# A nanobody against a Vibrio peptidyl-prolyl isomerase

The surface covered by this nanobody was a pocket lined with aromatic and aliphatic side chains, bordered by strands and loops that offered hydrogen bonds. It belonged to a peptidyl-prolyl cis-trans isomerase from Vibrio, the target. All structures and outcomes described here are computed predictions, and none comes from an assay.

Target sequence: MKVHYHGELLDGTVFDSSVERGEPISFGLNQVIKGWQEGVQLMVVGEKTRFYIPSNLGYGKNGTGPIPPSAVLIFDVELLAIE

Starting nanobody: EVQLVESGGGLVQPGGSLRLSCAASGRTSRILVMAWFRQAPGQEREFVAGIRWSDGSTLYADSVRGRFTNSRDNSKNTLYLQMNSLRAEDTAVYYCAALSHMIIVDYTPANFYNYWGQGTLVTVSS

The two are predicted to dock like this:
Amino acid sequence: MKVHYHGELLDGTVFDSSVERGEPISFGLNQVIKGWQEGVQLMVVGEKTRFYIPSNLGYGKNGTGPIPPSAVLIFDVELLAIE
Amino acid sequence: EVQLVESGGGLVQPGGSLRLSCAASGRTSRILVMAWFRQAPGQEREFVAGIRWSDGSTLYADSVRGRFTNSRDNSKNTLYLQMNSLRAEDTAVYYCAALSHMIIVDYTPANFYNYWGQGTLVTVSS
Repeated sequence: MKVHYHGELLDGTVFDSSVERGEPISFGLNQVIKGWQEGVQLMVVGEKTRFYIPSNLGYGKNGTGPIPPSAVLIFDVELLAIE
Repeated sequence: EVQLVESGGGLVQPGGSLRLSCAASGRTSRILVMAWFRQAPGQEREFVAGIRWSDGSTLYADSVRGRFTNSRDNSKNTLYLQMNSLRAEDTAVYYCAALSHMIIVDYTPANFYNYWGQGTLVTVSS
């Protein structure tokens, strides 16, 4: 699957964005966080959807890097292709 | 922007050891994983060893498990690869790479890495 995405915390902090880099990302569903596996597999090509991913489907109580513990993740995801 | 600079490559006899270093600079706070890849002539880049920056957990390719040790010094943003019991098949250009895509959990594919060093040559020859 090939997407553009933009990820924010609830406070508006951007933690990652393929849109800001200017390059989409291609991946297999088993290679990404669980919330994406559940949500992105339901999208159709050309769809743009906002996901609110609870921490148990993201990085949990531990967080990682710029993502604090128990964070809800907001992703705007555009499905560009199924590859 | 992240910049990666490798050092420590060279010529070594089979059974010998080398220690590679990779110094990271720039916007390193967003690094999720740092890893070593290698590329022998006529081969694709191969995952060697990786370390998740948040908890220090490591992953090794089966071909190097038990011989290579990946480690880090967070105070210097430096990744190390201690290579022991070197074999001729370990001959390759070794690349340091960094991954900042927060959605990726399977970090062994080279195409997920957004930052790469210039490479350092390791030659294992008698």

Residues are numbered sequentially along each chain, without an antibody numbering scheme. Each variant was compared with the parent sequence, the best design up to that point.

## CDR3 and the pocket

In the starting binder, CDR3 placed I103 among target Y5, F27, V32, W36 and F75. Beside it, binder M102 lay against target F15, D16, P66 and I67, while V105 and D106 formed backbone hydrogen bonds with target Q31.

The replacements S100L and I103M left the nanobody a stronger binder in the prediction, and both were carried forward. Position 100 only grazed target D16, before and after. M103 kept the backbone hydrogen bond to target I33 and most of the pocket contacts, trading F27 for the side of I33, and binder F112 gained a contact with target I25. Flexible methionine may have fitted the pocket more easily than branched isoleucine, although neither replacement was tested alone.

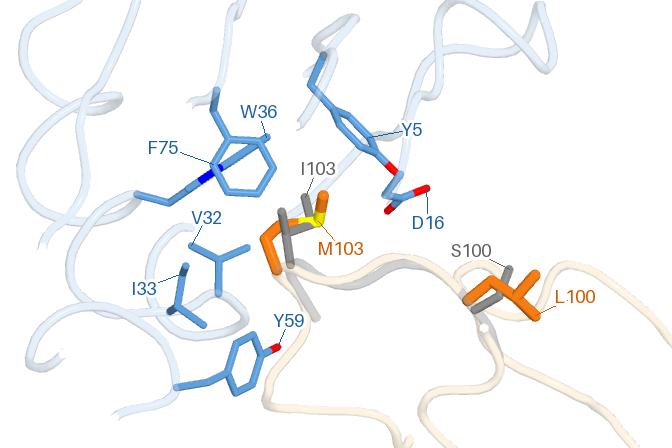
I103M and S100L near target Y5, D16, I33 and W36, with old side chains gray, new ones orange and target residues blue. Throughout, dashed lines are the polar contacts of just the one model drawn; the text goes by what most predictions agree on, which may be fewer bonds.

Should M103G, I104T and N114E be adopted, the target was expected to be held far more weakly. No reliable bound structure emerged. Glycine removed the side chain that filled the pocket, a likely cost, but threonine also brought polarity to a contact with target I25, and glutamate added charge near target R21.

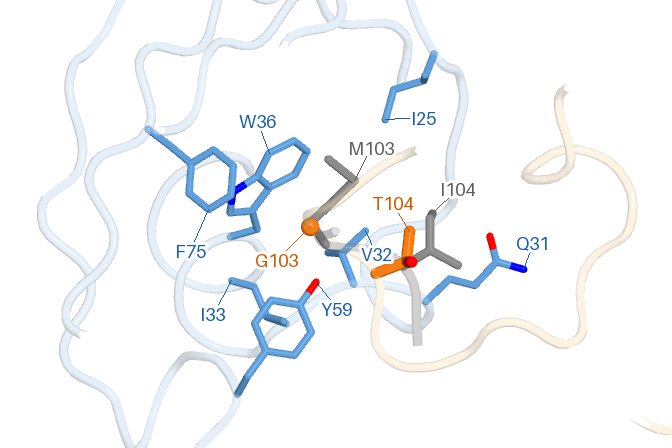
M103G and I104T with target I25, V32, I33, W36 and F75.

Against the target, the variant with I104W, V105Q and F112L performed far worse than the parent sequence in the prediction. It could not be placed with confidence. The three original side chains had covered target I25, F27 and Q31 through I33, and changing their size or polarity together probably spoiled that largely hydrophobic fit.

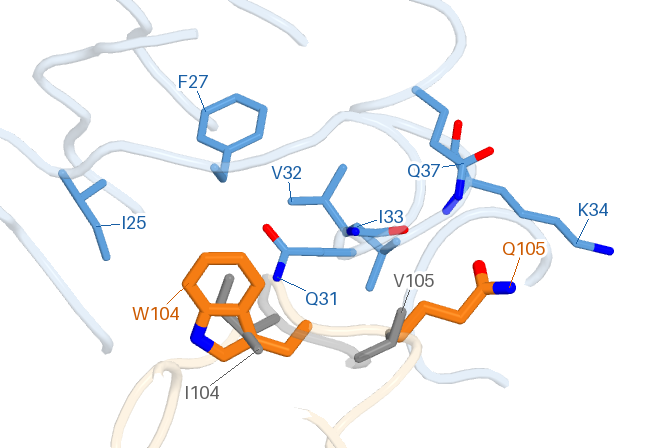
I104W and V105Q with target I25, F27, Q31, V32 and I33.

H101W with V105L probably impaired binding severely, and the modelled complex was uncertain. Binder H101 had formed hydrogen bonds with target Y5 and R21 while resting on I25. Tryptophan is larger and lacks histidine's acceptor nitrogen, which might explain the loss, though leucine's share beside target V32 and I33 could not be separated.

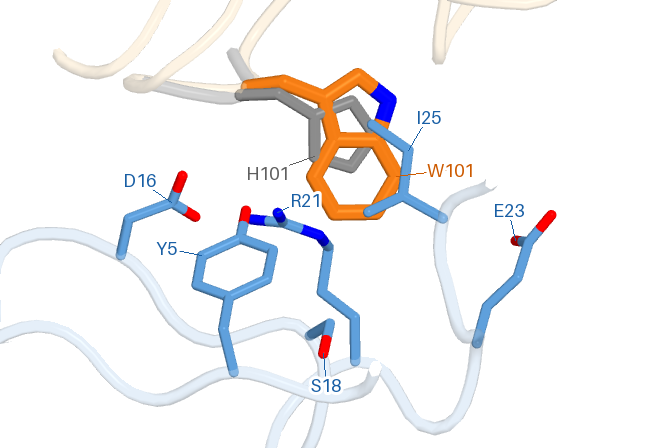
H101W with target Y5, R21 and I25.

## The rim at target T64 and Q31

The S54G and F112Y variant looked like a draw in the prediction, so the parent sequence was retained. In CDR2, glycine gave up the hydrogen bond and packing of S54 with target T64. Y112 left target I25 but stayed on F27 and Q31, adding hydrogen bonds to Q31 and the backbone of G28. The changes may have offset each other, or each may have mattered little.

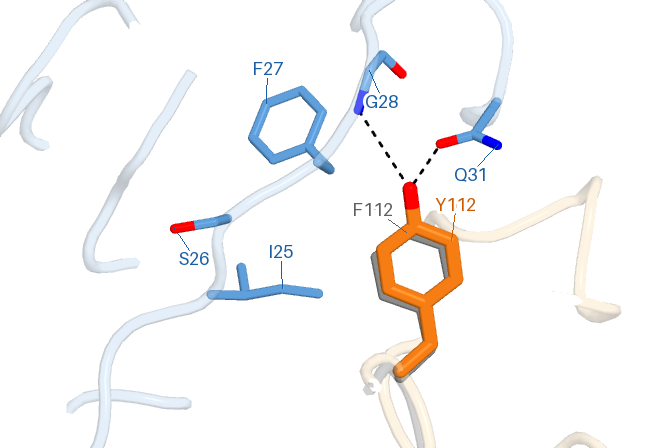
F112Y with target I25, F27, G28 and Q31.

Set against the parent sequence, the variant with D106G, N111W and F112V was predicted to bind far more weakly. No dependable binding arrangement was found. It lacked both the aspartate side chain that had engaged target Q31 and the ring that had covered F27, and it introduced bulk where binder N111 had just brushed target S26. Any of these could have contributed.

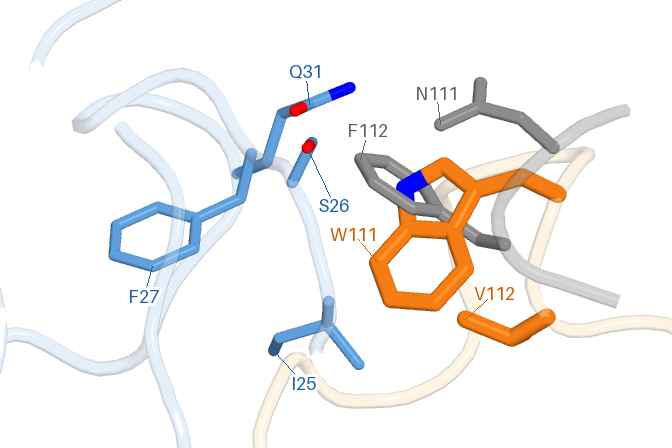
N111W and F112V with target I25, S26, F27 and Q31.

S54D, I104M and D106N left the nanobody a much weaker predicted binder, with no convincing placement. The variant put a negative charge beside target T64, removed one beside Q31, and unbranched the side chain on I25. Modest as these changes appeared, there were no new contacts to show which was responsible.

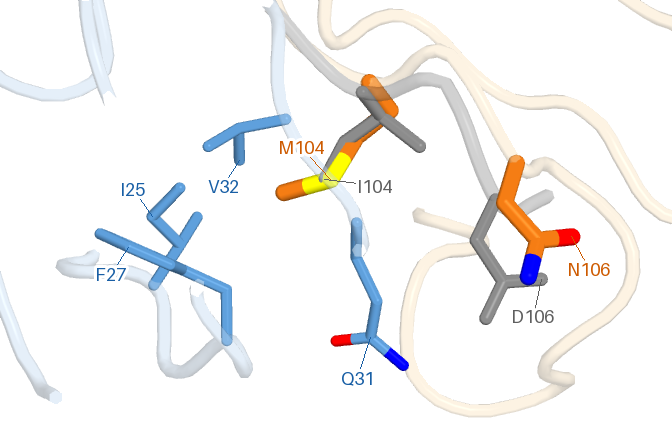
I104M and D106N with target I25, F27, Q31 and V32.

## CDR1 and the flanks of CDR3

With R30Y, L32N and V105W, the target was expected to be held more tightly, and this variant became the parent sequence. In CDR1, Y30 gave up arginine's hydrogen bond to the backbone of target V14 but lay against both F15 and P66, suitable partners for an aromatic ring. N32 exchanged leucine's packing on target T64 for a hydrogen bond to Y59.

In CDR3, W105 kept the backbone bond to target Q31 and the contacts with V32 and I33, and it also reached Y59. Binder M103 shifted its packing from V32 and I33 toward I25 and F27, and D106 lost one hydrogen bond to Q31. The wider coverage plausibly helped, but the gain belonged to the three replacements together.

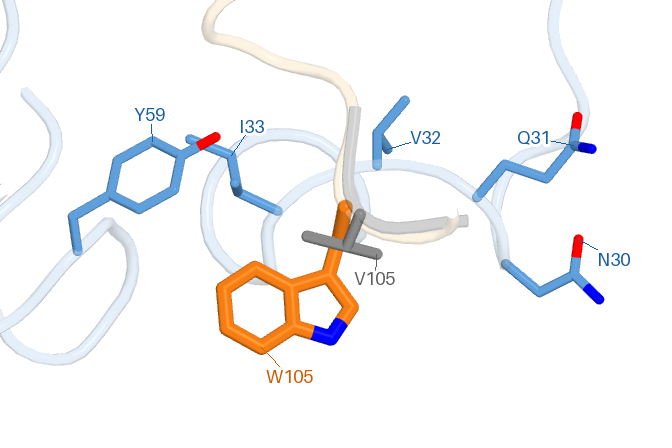
V105W with target Q31, V32, I33 and Y59.

The variant with H101F, M102A and D106G performed far worse than the parent sequence in the prediction. Its position on the target was unresolved. Phenylalanine could not supply histidine's hydrogen bonds, alanine was presumably too short to span target F15, P66 and I67, and glycine may have loosened the backbone beside Q31.

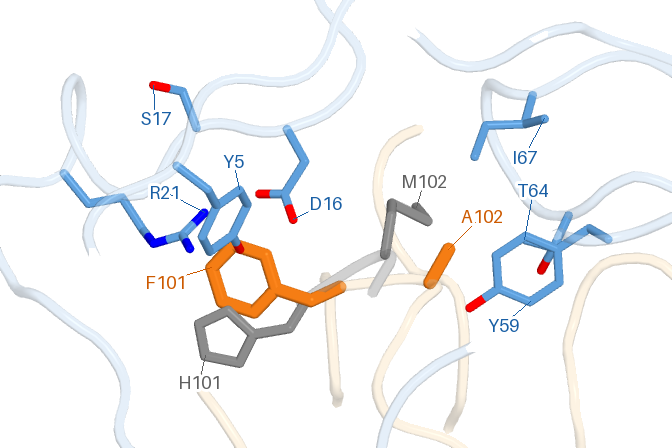
M102A and H101F, with the variant laid onto the parent's pose, near target Y5, D16, R21, Y59 and I67.

F112L alone probably impaired binding greatly. Phenylalanine had rested on target F27 and Q31, whereas leucine only skimmed S26 and Q31. Binder M103 also lost target F27, and binder Y30 lost target F15. Since tyrosine had been tolerated here in an earlier pair, the site appeared to need an aromatic ring rather than hydrophobicity alone.

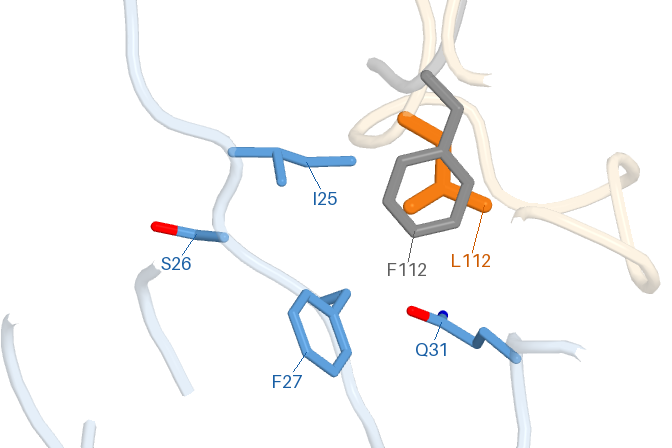
F112L with target I25, S26, F27 and Q31.

The I104F variant looked like a large step backward in the prediction. No trustworthy complex was obtained. Isoleucine had packed on target I25, and a rigid, wider ring may not have fitted there without displacing the loop. The same reasoning could apply to the earlier tryptophan.

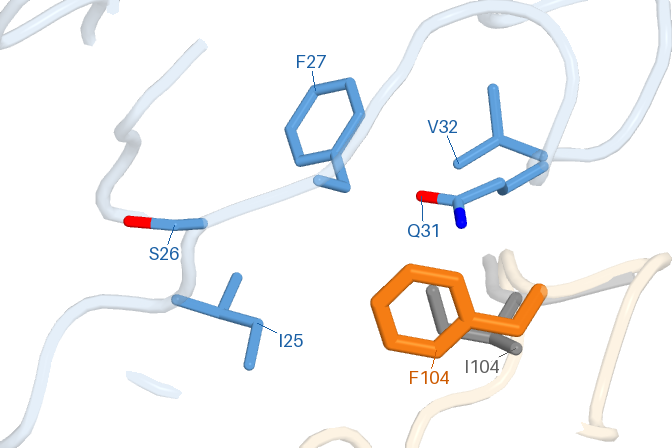
I104F with target I25, F27, Q31 and V32.

## CDR2 and the centre of CDR3

Set against the parent sequence, S54G alone was predicted to bind more tightly, and it was carried forward. Serine's packing on target T64 gave way to a hydrogen bond from the glycine backbone. Binder N32 also gained a backbone bond to T64, while binder R52 and D55 met target Y59 and N62, respectively. Removing the side chain may have let the loops settle closer. The earlier draw with S54G had included F112Y and preceded the changes at 30, 32 and 105, so the benefit may have depended on context.

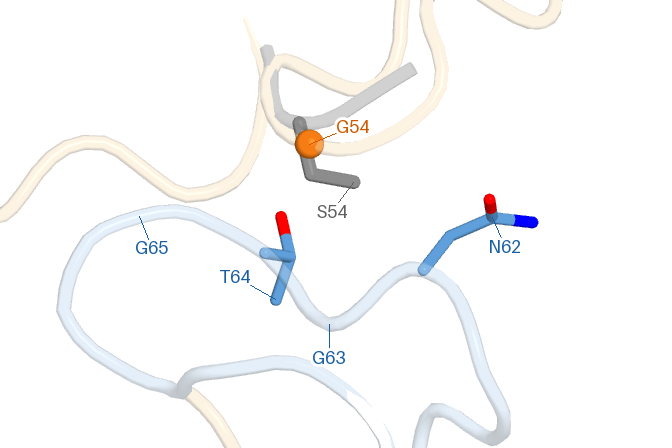
S54G with target N62, G63, T64 and G65.

M103I with W105L left the nanobody a much weaker binder in the prediction. The contacts did not explain this: I103 kept all of methionine's partners and added target V32, and L105 touched the same residues as tryptophan. Leucine may have covered them less fully, or isoleucine may have fitted less comfortably.

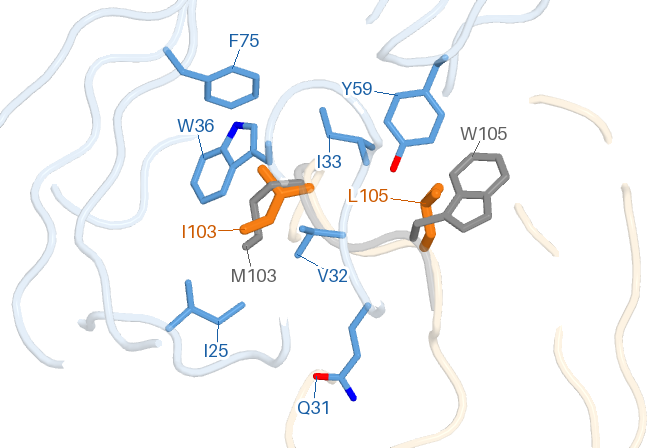
M103I and W105L with target I25, V32, I33, W36, Y59 and F75.

Should I104A be adopted, the target was expected to be held far more weakly. Alanine preserved the backbone hydrogen bond that position 104 now made with target Y59, but it no longer reached I25. Neighbouring M103 lost target F27 and F75. With the phenylalanine result, this suggested that isoleucine was well sized both to cover I25 and to brace the residue in the pocket.

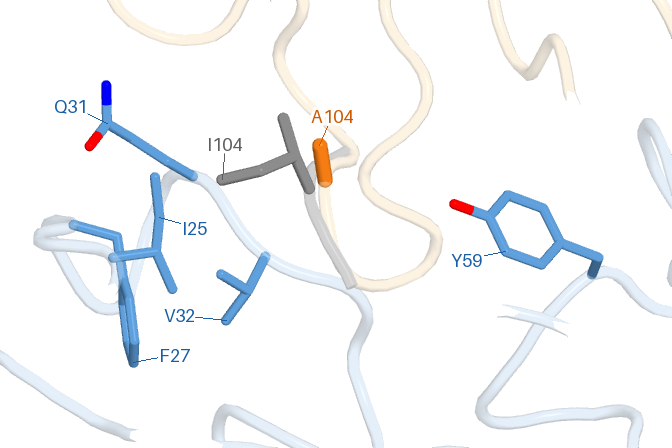
I104A with target I25, F27 and Y59.

Against the target, the M103V variant performed far worse than the parent sequence in the prediction. Valine retained the backbone bond to target I33 and contacts with W36 and F75, but lost Y5, I25 and F27. Its short side chain evidently left part of the pocket unfilled, as glycine would have done.

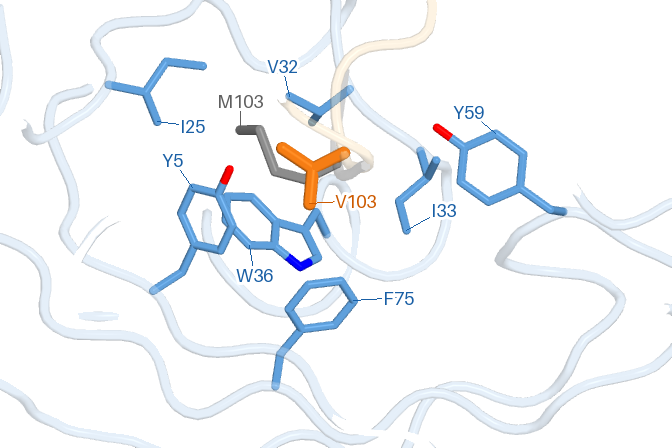
M103V with target Y5, I25, I33, W36 and F75.

## The target loop from Y59 to T64

D55Q probably made no difference to binding, and the parent sequence was kept. Glutamine lay against target N62 as aspartate had, suggesting that this edge did not require a negative charge. The contact of binder R52 with target Y59 and the bond from G54 to T64 both disappeared, so neither seemed essential.

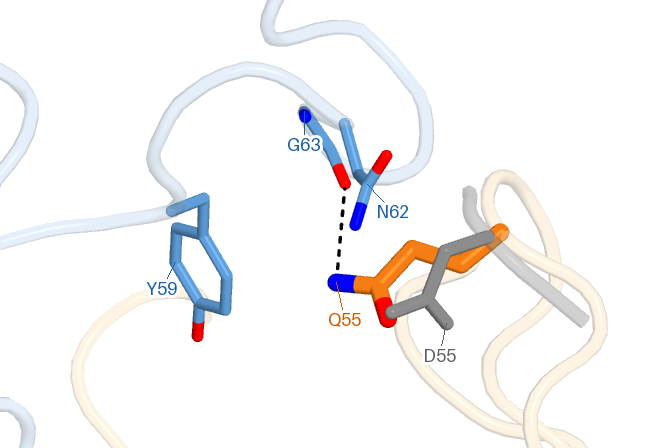
D55Q with target Y59, N62 and G63.

The N32W and R52N variant looked like a large step backward in the prediction. It had no credible bound arrangement. Binder N32 had formed hydrogen bonds with target Y59 and T64, which bulky tryptophan was unlikely to reproduce, and asparagine at 52 may have been too short to reach Y59. The two effects were not separated.

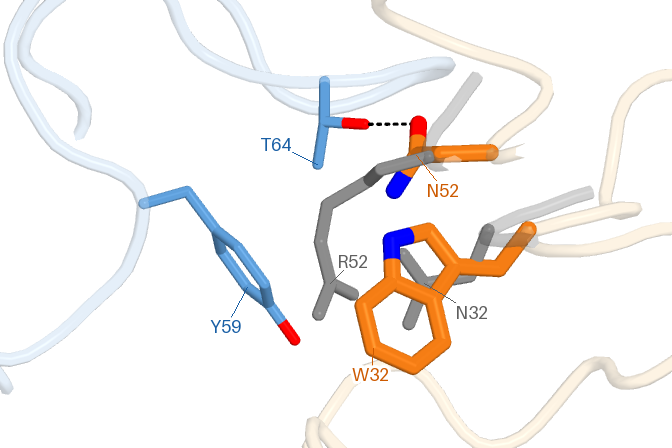
N32W and R52N with target Y59 and T64.

## What the target wants from a binder

The best design carried R30Y, L32N, S54G, S100L, I103M and V105W. It was predicted to bind far better than the starting nanobody, with moderate confidence in the modelled interface.

Final nanobody: EVQLVESGGGLVQPGGSLRLSCAASGRTSYINVMAWFRQAPGQEREFVAGIRWGDGSTLYADSVRGRFTNSRDNSKNTLYLQMNSLRAEDTAVYYCAALLHMMIWDYTPANFYNYWGQGTLVTVSS

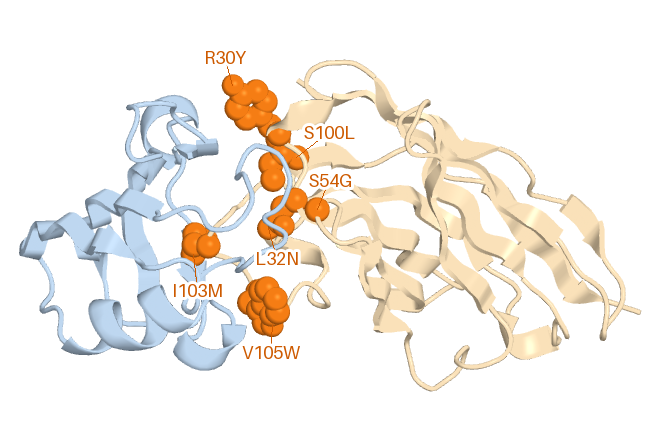
The final complex, with the target pale blue, the binder pale orange and the side chains that differ from the start shown as orange spheres.

The predictions favored an interface carried by binder positions 101 to 106 and 112. Single replacements gave the clearest evidence: a long hydrophobic side chain such as methionine at 103 for the aromatic pocket, a medium-sized aliphatic one such as isoleucine at 104 against target I25, and an aromatic ring at 112 against target F27. At the rim, glycine was favored at 54 beside target T64, while 55 accepted aspartate or glutamine.

Less directly, combined replacements supported histidine's hydrogen bonds at 101, methionine's reach at 102, tryptophan at 105, aspartate at 106, tyrosine at 30 and a small polar side chain at 32. The predictions argued against shortening 103, making 104 much smaller or aromatic, or removing the ring at 112. Every modelled complex also kept CDR3's backbone hydrogen bonds to target Q31 and I33, so a new design would be expected to do best by preserving them.